# Sequence variants of a minibinder against a Zn-ribbon OB-fold protein

The target is a bacterial Zn-ribbon domain-containing OB-fold protein, or possibly one domain of it.

Target sequence: MRREKEKDYLYITLHTELPYRYSAGRYMSRFLTTLRDEARILASRCTHCGTVLVPPRVVCGNCFAEMEEFVEVGPRGTLKTFSVINFPFIDPFTGVQRPVPYGYAIVQLDGCDNGLPHFLDEIDVHKLRIGLRVEAVFKPQDEREGAMTDILHFRVIGD

Starting binder, an 83-residue minibinder: GEEERQRALNVAFNAFELVLAFPDPTVEEVIDAAQYALEKAETDEQRQFVIGQLWMLYDRMKGFWSEENMEKLKEFIKELEGH

Predicted starting complex, target first:
Amino acid sequence: MRREKEKDYLYITLHTELPYRYSAGRYMSRFLTTLRDEARILASRCTHCGTVLVPPRVVCGNCFAEMEEFVEVGPRGTLKTFSVINFPFIDPFTGVQRPVPYGYAIVQLDGCDNGLPHFLDEIDVHKLRIGLRVEAVFKPQDEREGAMTDILHFRVIGD
Amino acid sequence: GEEERQRALNVAFNAFELVLAFPDPTVEEVIDAAQYALEKAETDEQRQFVIGQLWMLYDRMKGFWSEENMEKLKEFIKELEGH
Repeated sequence: MRREKEKDYLYITLHTELPYRYSAGRYMSRFLTTLRDEARILASRCTHCGTVLVPPRVVCGNCFAEMEEFVEVGPRGTLKTFSVINFPFIDPFTGVQRPVPYGYAIVQLDGCDNGLPHFLDEIDVHKLRIGLRVEAVFKPQDEREGAMTDILHFRVIGD
Repeated sequence: GEEERQRALNVAFNAFELVLAFPDPTVEEVIDAAQYALEKAETDEQRQFVIGQLWMLYDRMKGFWSEENMEKLKEFIKELEGH
């Protein structure tokens, strides 16, 4: 049972003020500001097992150690799954209904061990197959706001 | 200035929403992200947005998280509501 002294409670409260540099909020904010300011995609790397995860995570899902490094991944990748979506969807980041049809995909970015779900610029399902090479297309810098939509979509690239 | 502060606030809230969108968020990740967003919050409306999103996540994670983790989040949200 916790002590009842008010002084001890205030001290514990001050210790819970984010004095800690490794939190999910800080990791994700670094990811988003790097997208916004540099048009670069960051992942976290586990120094114990080498697993690389995008968006960056504090704890490694493979070995449960703290992921202490950021590494750049992509911006090219490989198409792992895709869909062409034909029903309305309100974009949660803008509040605007995204035009239909739109492409949606899981992309394995070069250097990553997991996939990143995001929009795809191709809507002709007959042009899509698993294994195609894709590349992130970023909004212009003055339109980037520190959100996932700073990557406008992935585009299919040639050989 | 004011524009820089607004941008930092927007990024912190976007970061909070992305953490909530993880397919398998941990309760610790959720609480840490909420605290980070609340550090940047400037209005009661912004605080209430965070609390509301946490209650929505609480409902979503029923059946996936342990009772211990569900209680951790519930206690955190109630602390925010009671100051």

None of these binders has been made or assayed, and all structures and binding effects are computed predictions.

## 1. F22G and T26D

F22G and T26D are introduced into the starting binder, the first baseline, and the predicted outcome is a large decline in binding. The binder's loop residue F22 rests against target M28 and R57, while T26 has no consistent contact. The variant cannot be placed reliably on the target. Glycine removes the packing side chain and may loosen the loop, although T26D could also contribute.

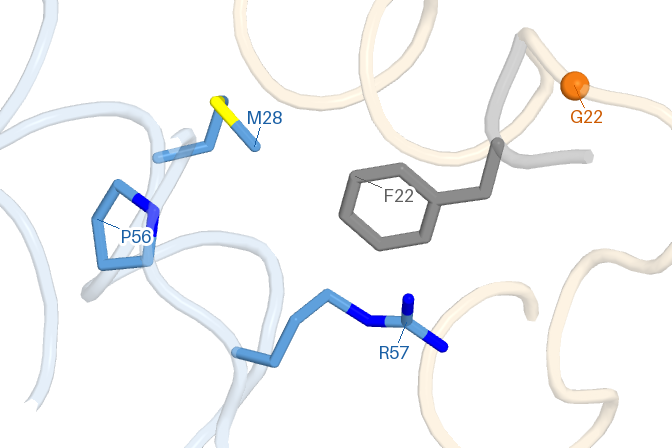
F22G near target M28, P56 and R57, with the old side chain in gray, the new in orange and target residues in blue. These views use one predicted model apiece and draw its polar contacts as dashes; the discussion ignores those that don't recur across predictions.

## 2. E17K and L20I

Replacing E17 with lysine and L20 with isoleucine greatly improves predicted affinity. Neither helix 1 position holds a lasting target contact before or after, so the contacts do not explain the gain. Both replacements enter the baseline.

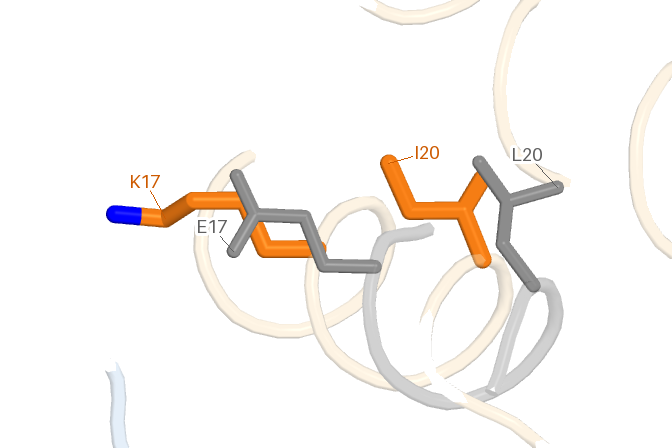
E17K and L20I, with no target residue near enough to draw.

## 3. A15K, F22W and E79K

The sequence containing A15K, F22W and E79K is predicted to bind far more loosely. In the baseline, binder A15 lies against target M28, F22 meets target M28, P55 and R57, and E79 makes no regular contact. No dependable complex emerges. A long, charged lysine or a bulkier ring may crowd target M28, but the effects are not separated.

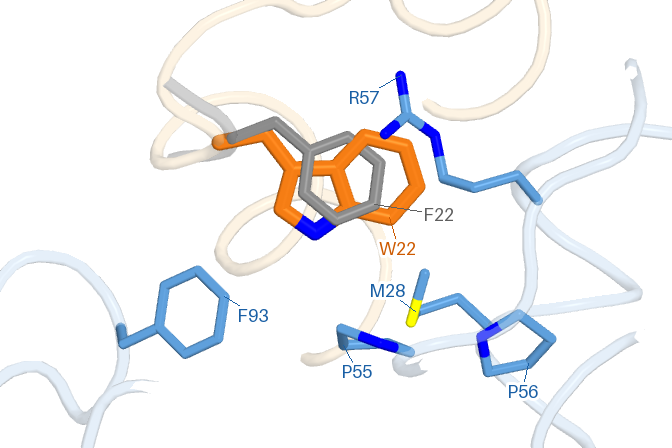
F22W near target M28, P55, R57 and F93.

## 4. A21S, E29D and E75D

Once A21S, E29D and E75D are introduced, the design is expected to be a much weaker binder. Binder A21 sits against target P92 and F93, and E29, in helix 2, contacts target A24 and forms a salt bridge with R57. E75 has no stable partner. The variant's binding mode is uncertain. Serine may suit the nonpolar patch poorly, and aspartate keeps the charge but may be too short for the bridge.

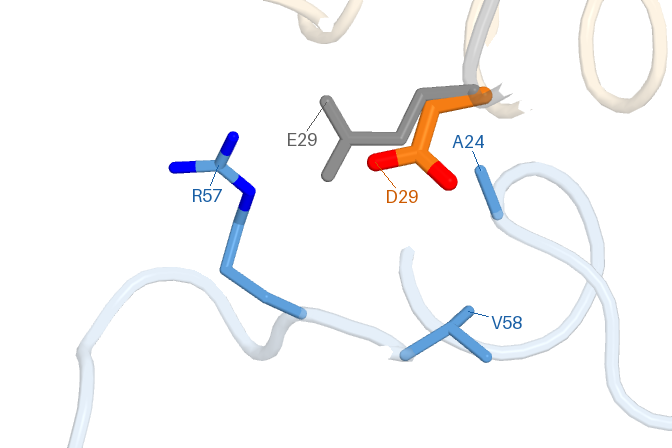
E29D near target A24, R57 and V58.

## 5. V11I, A33R and E79A

For V11I, A33R and E79A, the prediction is sharply reduced binding. Binder V11 nestles against target S29 and T33, A33 grazes target G25, and E79 has no persistent contact. The modelling finds no reliable placement. Added bulk at 11 or 33 may keep the binder's helices from seating against the target helix.

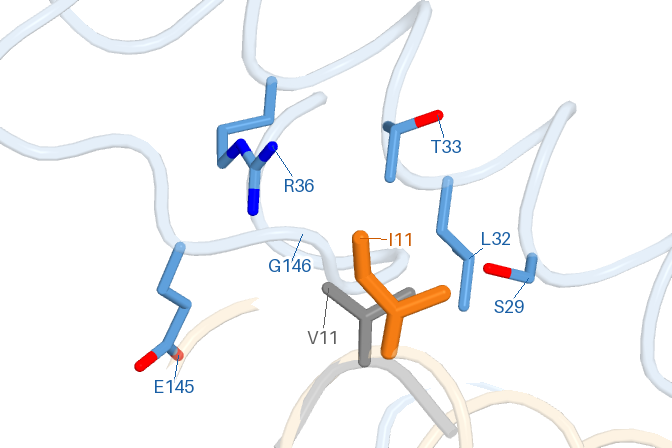
V11I near target S29, L32, T33 and R36.

## 6. L18F, E28F and E68K

The binder receives L18F, E28F and E68K, and modelled binding declines steeply. Binder L18 occupies a hydrophobic site formed by target M28, F31, F93 and M148, whereas E28 and E68 lack consistent contacts. The variant has no well-defined bound position. A rigid ring may fit this site less well than leucine, though L18F is not tested alone.

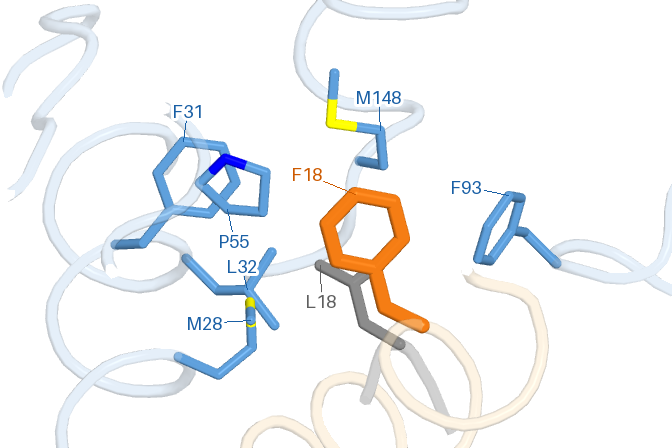
L18F near target M28, F31, F93 and M148.

## 7. P25K

P25K improves predicted affinity. At this binder loop position, proline and lysine both only brush target R57, so no new contact accounts for the gain. Releasing proline's backbone constraint may help the loop settle. K25 joins the baseline.

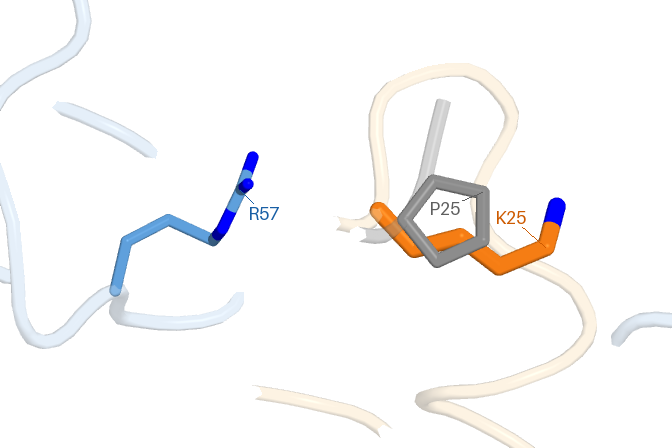
P25K near target R57.

## 8. A21M, D32T and D44L

The sequence carrying A21M, D32T and D44L is computed to bind much less tightly. In this baseline, binder A21 only skims target P92 and F93, D32 lightly touches target P19, S23 and A24, and D44 has no regular partner. The variant yields no trustworthy complex, and these marginal contacts do not explain so large a loss.

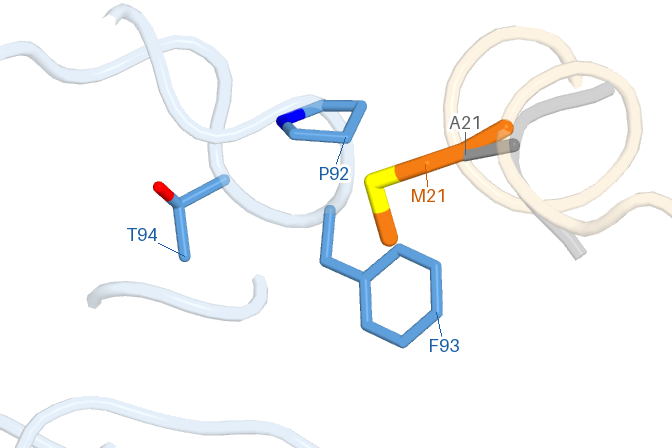
A21M near target P92, F93 and T94.

## 9. A21M and D32T

With just A21M and D32T, the design is predicted to become a far weaker binder. The light contacts of binder A21 and D32 give way to an uncertain binding mode. D44L is therefore not needed for a loss of this kind.

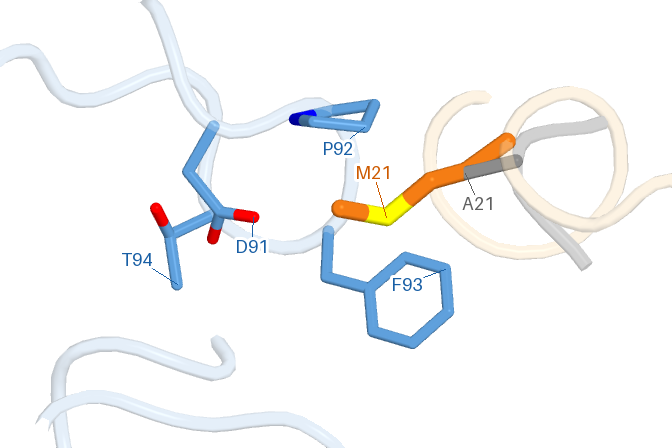
A21M near target D91, P92 and F93.

## 10. V11T and Q35E

The prediction for V11T with Q35E is strongly reduced binding. Binder T11 keeps valine's contact with target S29 but loses T33. Binder Q35 lies against target H15 and hydrogen bonds to it, while E35 makes no lasting contact, and the binder shifts on the target. Greater polarity at 11 or loss of the amide at 35 could be responsible.

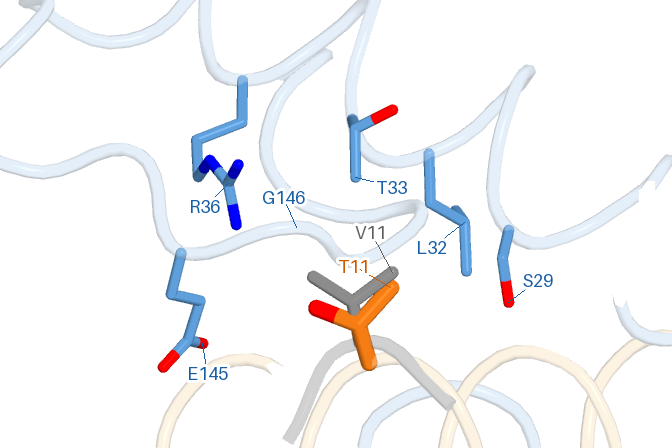
V11T near target S29, L32 and T33.

## 11. D32T

D32T is made alone, and the expected outcome is a large decline in binding. Binder D32 merely grazes target P19, S23 and A24, yet the threonine variant cannot be positioned with confidence. This replacement is enough to cause a loss in this baseline, for reasons the contacts do not reveal.

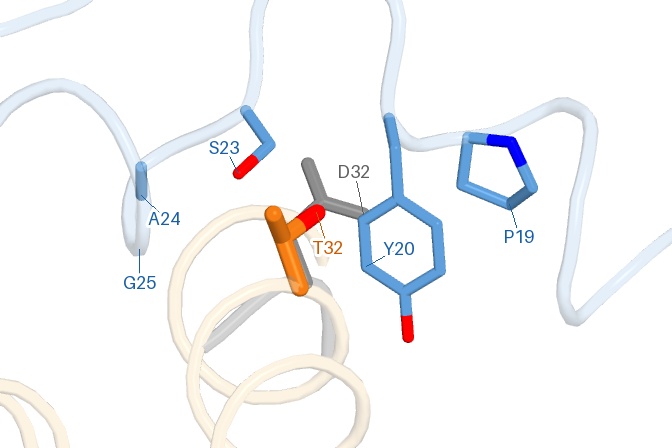
D32T near target P19, S23 and A24.

## 12. A21M, F22Q and D32T

Combining A21M, F22Q and D32T raises predicted affinity. Binder M21 packs against target P92 and F93, which alanine only skims. Binder Q22 retains phenylalanine's contact with target P55 but gives up F93. Binder T32 rests on target S23, makes a backbone hydrogen bond with it, and hydrogen bonds to the backbone of target A24. Binder V19 also gains contact with A24.

Only F22Q separates this sequence from that of trial 9, so it reverses the effect of the other two replacements, although its effect alone is unknown. Removing the ring may let methionine settle against target F93 and bring helix 2 into position. All three replacements pass into the baseline.

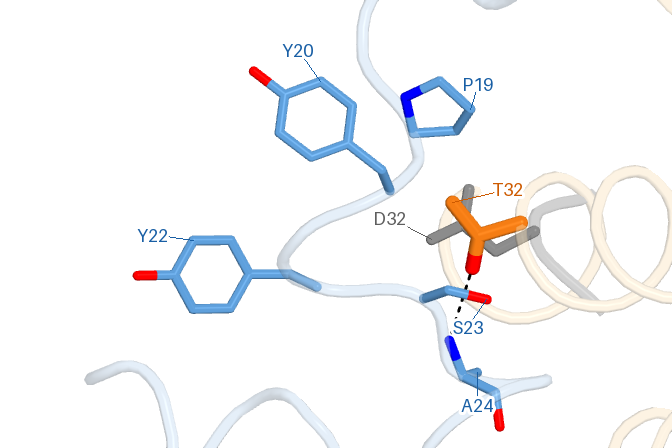
D32T near target Y22, S23 and A24.

## 13. A15L, L18F and M21E

The sequence with A15L, L18F and M21E is modelled as binding far more loosely. All three binder positions pack against the target: A15 on M28 and S29, L18 in its hydrophobic site, and M21 on P92 and F93. No reliable complex remains. Crowding at 15 or 18 and a charge against nonpolar residues at 21 are all plausible causes.

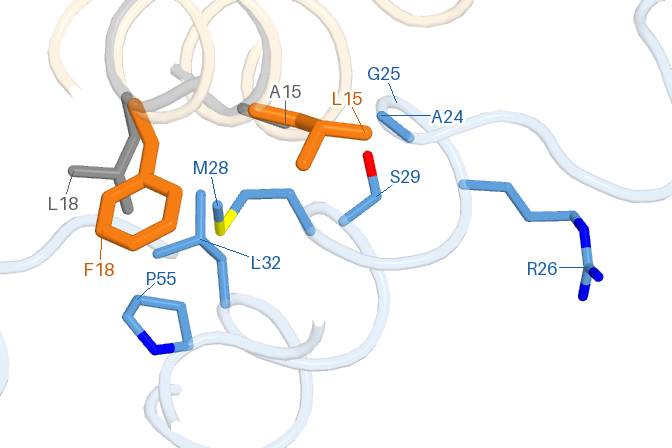
A15L and L18F near target M28, S29 and L32.

## 14. Q22N, E29K and I31Q

Once Q22N, E29K and I31Q are in place, the design is computed to be a much weaker binder. Binder Q22 contacts target P55, E29 pairs with target R57, and I31 has no stable contact. The variant's placement is unresolved. Lysine at 29 would turn attraction to R57 into repulsion, and the shorter asparagine may miss P55.

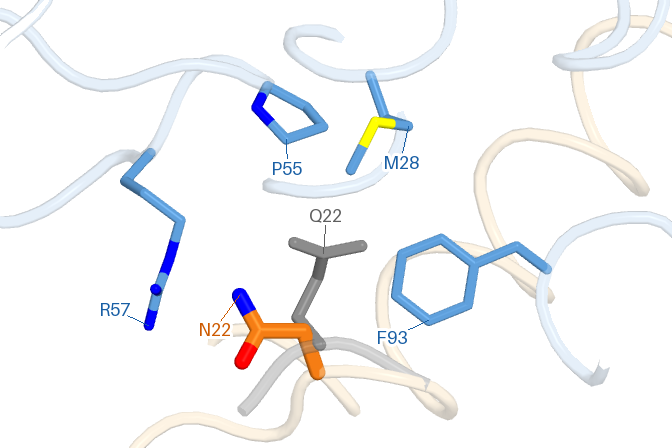
Q22N near target M28, P55 and R57.

## 15. L18Y, I31T and Q35W

For L18Y, I31T and Q35W, the prediction is greatly reduced binding. Binder L18 fills its hydrophobic site, I31 lacks a regular partner, and Q35 now only brushes target H15. No dependable binding mode is found. Tyrosine may crowd the site and bury a hydroxyl, but the other replacements could share in the loss.

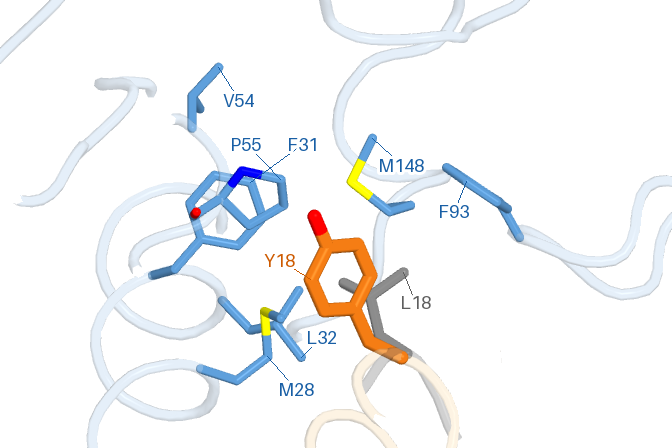
L18Y near target M28, F31, F93 and M148.

## 16. E29Q

The single replacement E29Q is made, and predicted binding falls steeply. Binder E29 lies against target A24 and forms the salt bridge with R57, while the variant has no reliable placement. Glutamine is similar in size but neutral, which suggests that the negative charge matters.

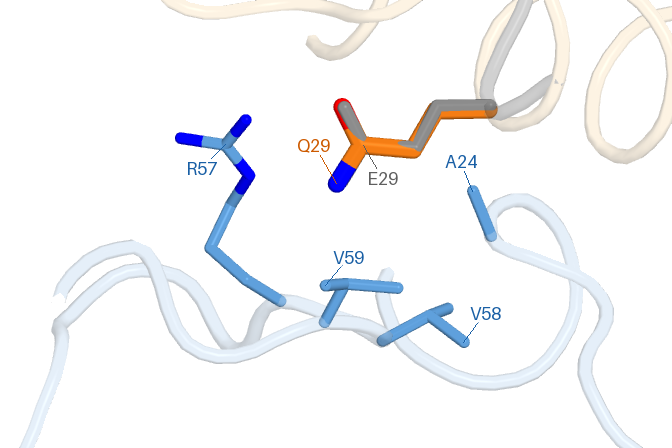
E29Q near target A24, R57 and V58.

## 17. E29P

E29P greatly weakens predicted affinity, and the bound position is again uncertain. Proline cannot form the salt bridge with target R57 and may also distort binder helix 2. Together with the aspartate, lysine and glutamine variants, this points to a need for glutamate's charge and possibly its reach.

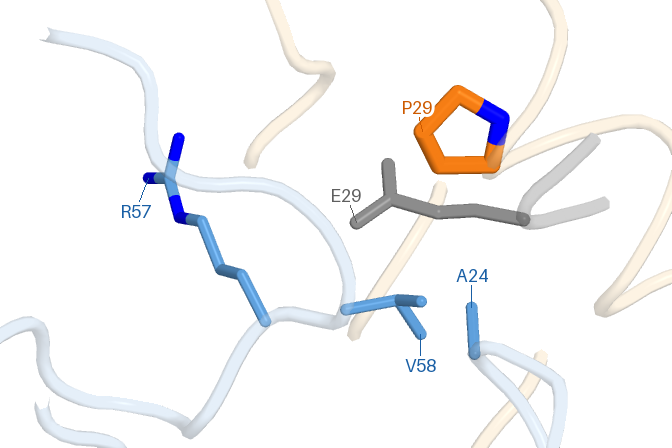
E29P near target A24, R57 and V58.

## 18. R7H, Q35F and E79T

The sequence containing R7H, Q35F and E79T is expected to bind much more loosely. Binder R7 packs against target R36 despite their like charges, and Q35 and E79 both graze target H15. No trustworthy complex results. Any relief of repulsion may be outweighed by lost packing or by the other replacements.

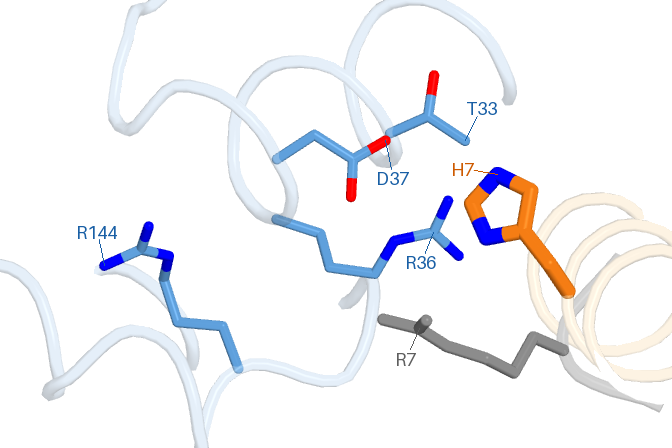
R7H near target T33, R36 and D37.

## Final design

The best design is that of trial 12, carrying E17K, L20I, A21M, F22Q, P25K and D32T. Its interface is modelled with confidence, and its predicted binding is far better than that of the start.

Final sequence: GEEERQRALNVAFNAFKLVIMQPDKTVEEVITAAQYALEKAETDEQRQFVIGQLWMLYDRMKGFWSEENMEKLKEFIKELEGH

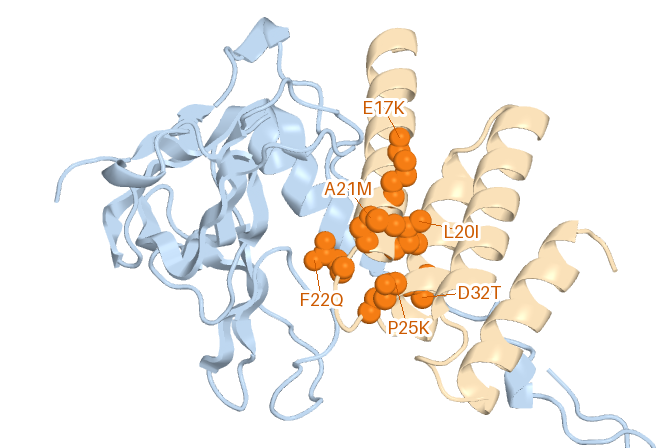
The final complex, with the target in pale blue, the binder in pale orange and side chains that differ from the start as orange spheres.

## What the predictions favor

The predictions favor compact nonpolar side chains on binder helix 1: V11 against target S29 and T33, A15 against M28 and S29, V19 against A24 and M28, and L18 among M28, F31, F93 and M148. Binder N14 adds a hydrogen bond to the backbone of target G146.

The clearest predicted requirement is glutamate at binder position 29, paired with target R57, which also makes a backbone hydrogen bond with binder D24. Binder M21 on target P92 and F93, Q22 on P55, and T32 at S23 and A24 are favored as a set. Binder Y36 covers target G25 and R26. K25 and the K17 and I20 pair improve predicted binding with little or no direct contact.

The predictions argue against losing the charge at 29 and against T32 while F22 remains. Aromatic rings at 18, larger residues at 15, and changes at 11 or 35 also appear unfavorable, although these occur only alongside other replacements.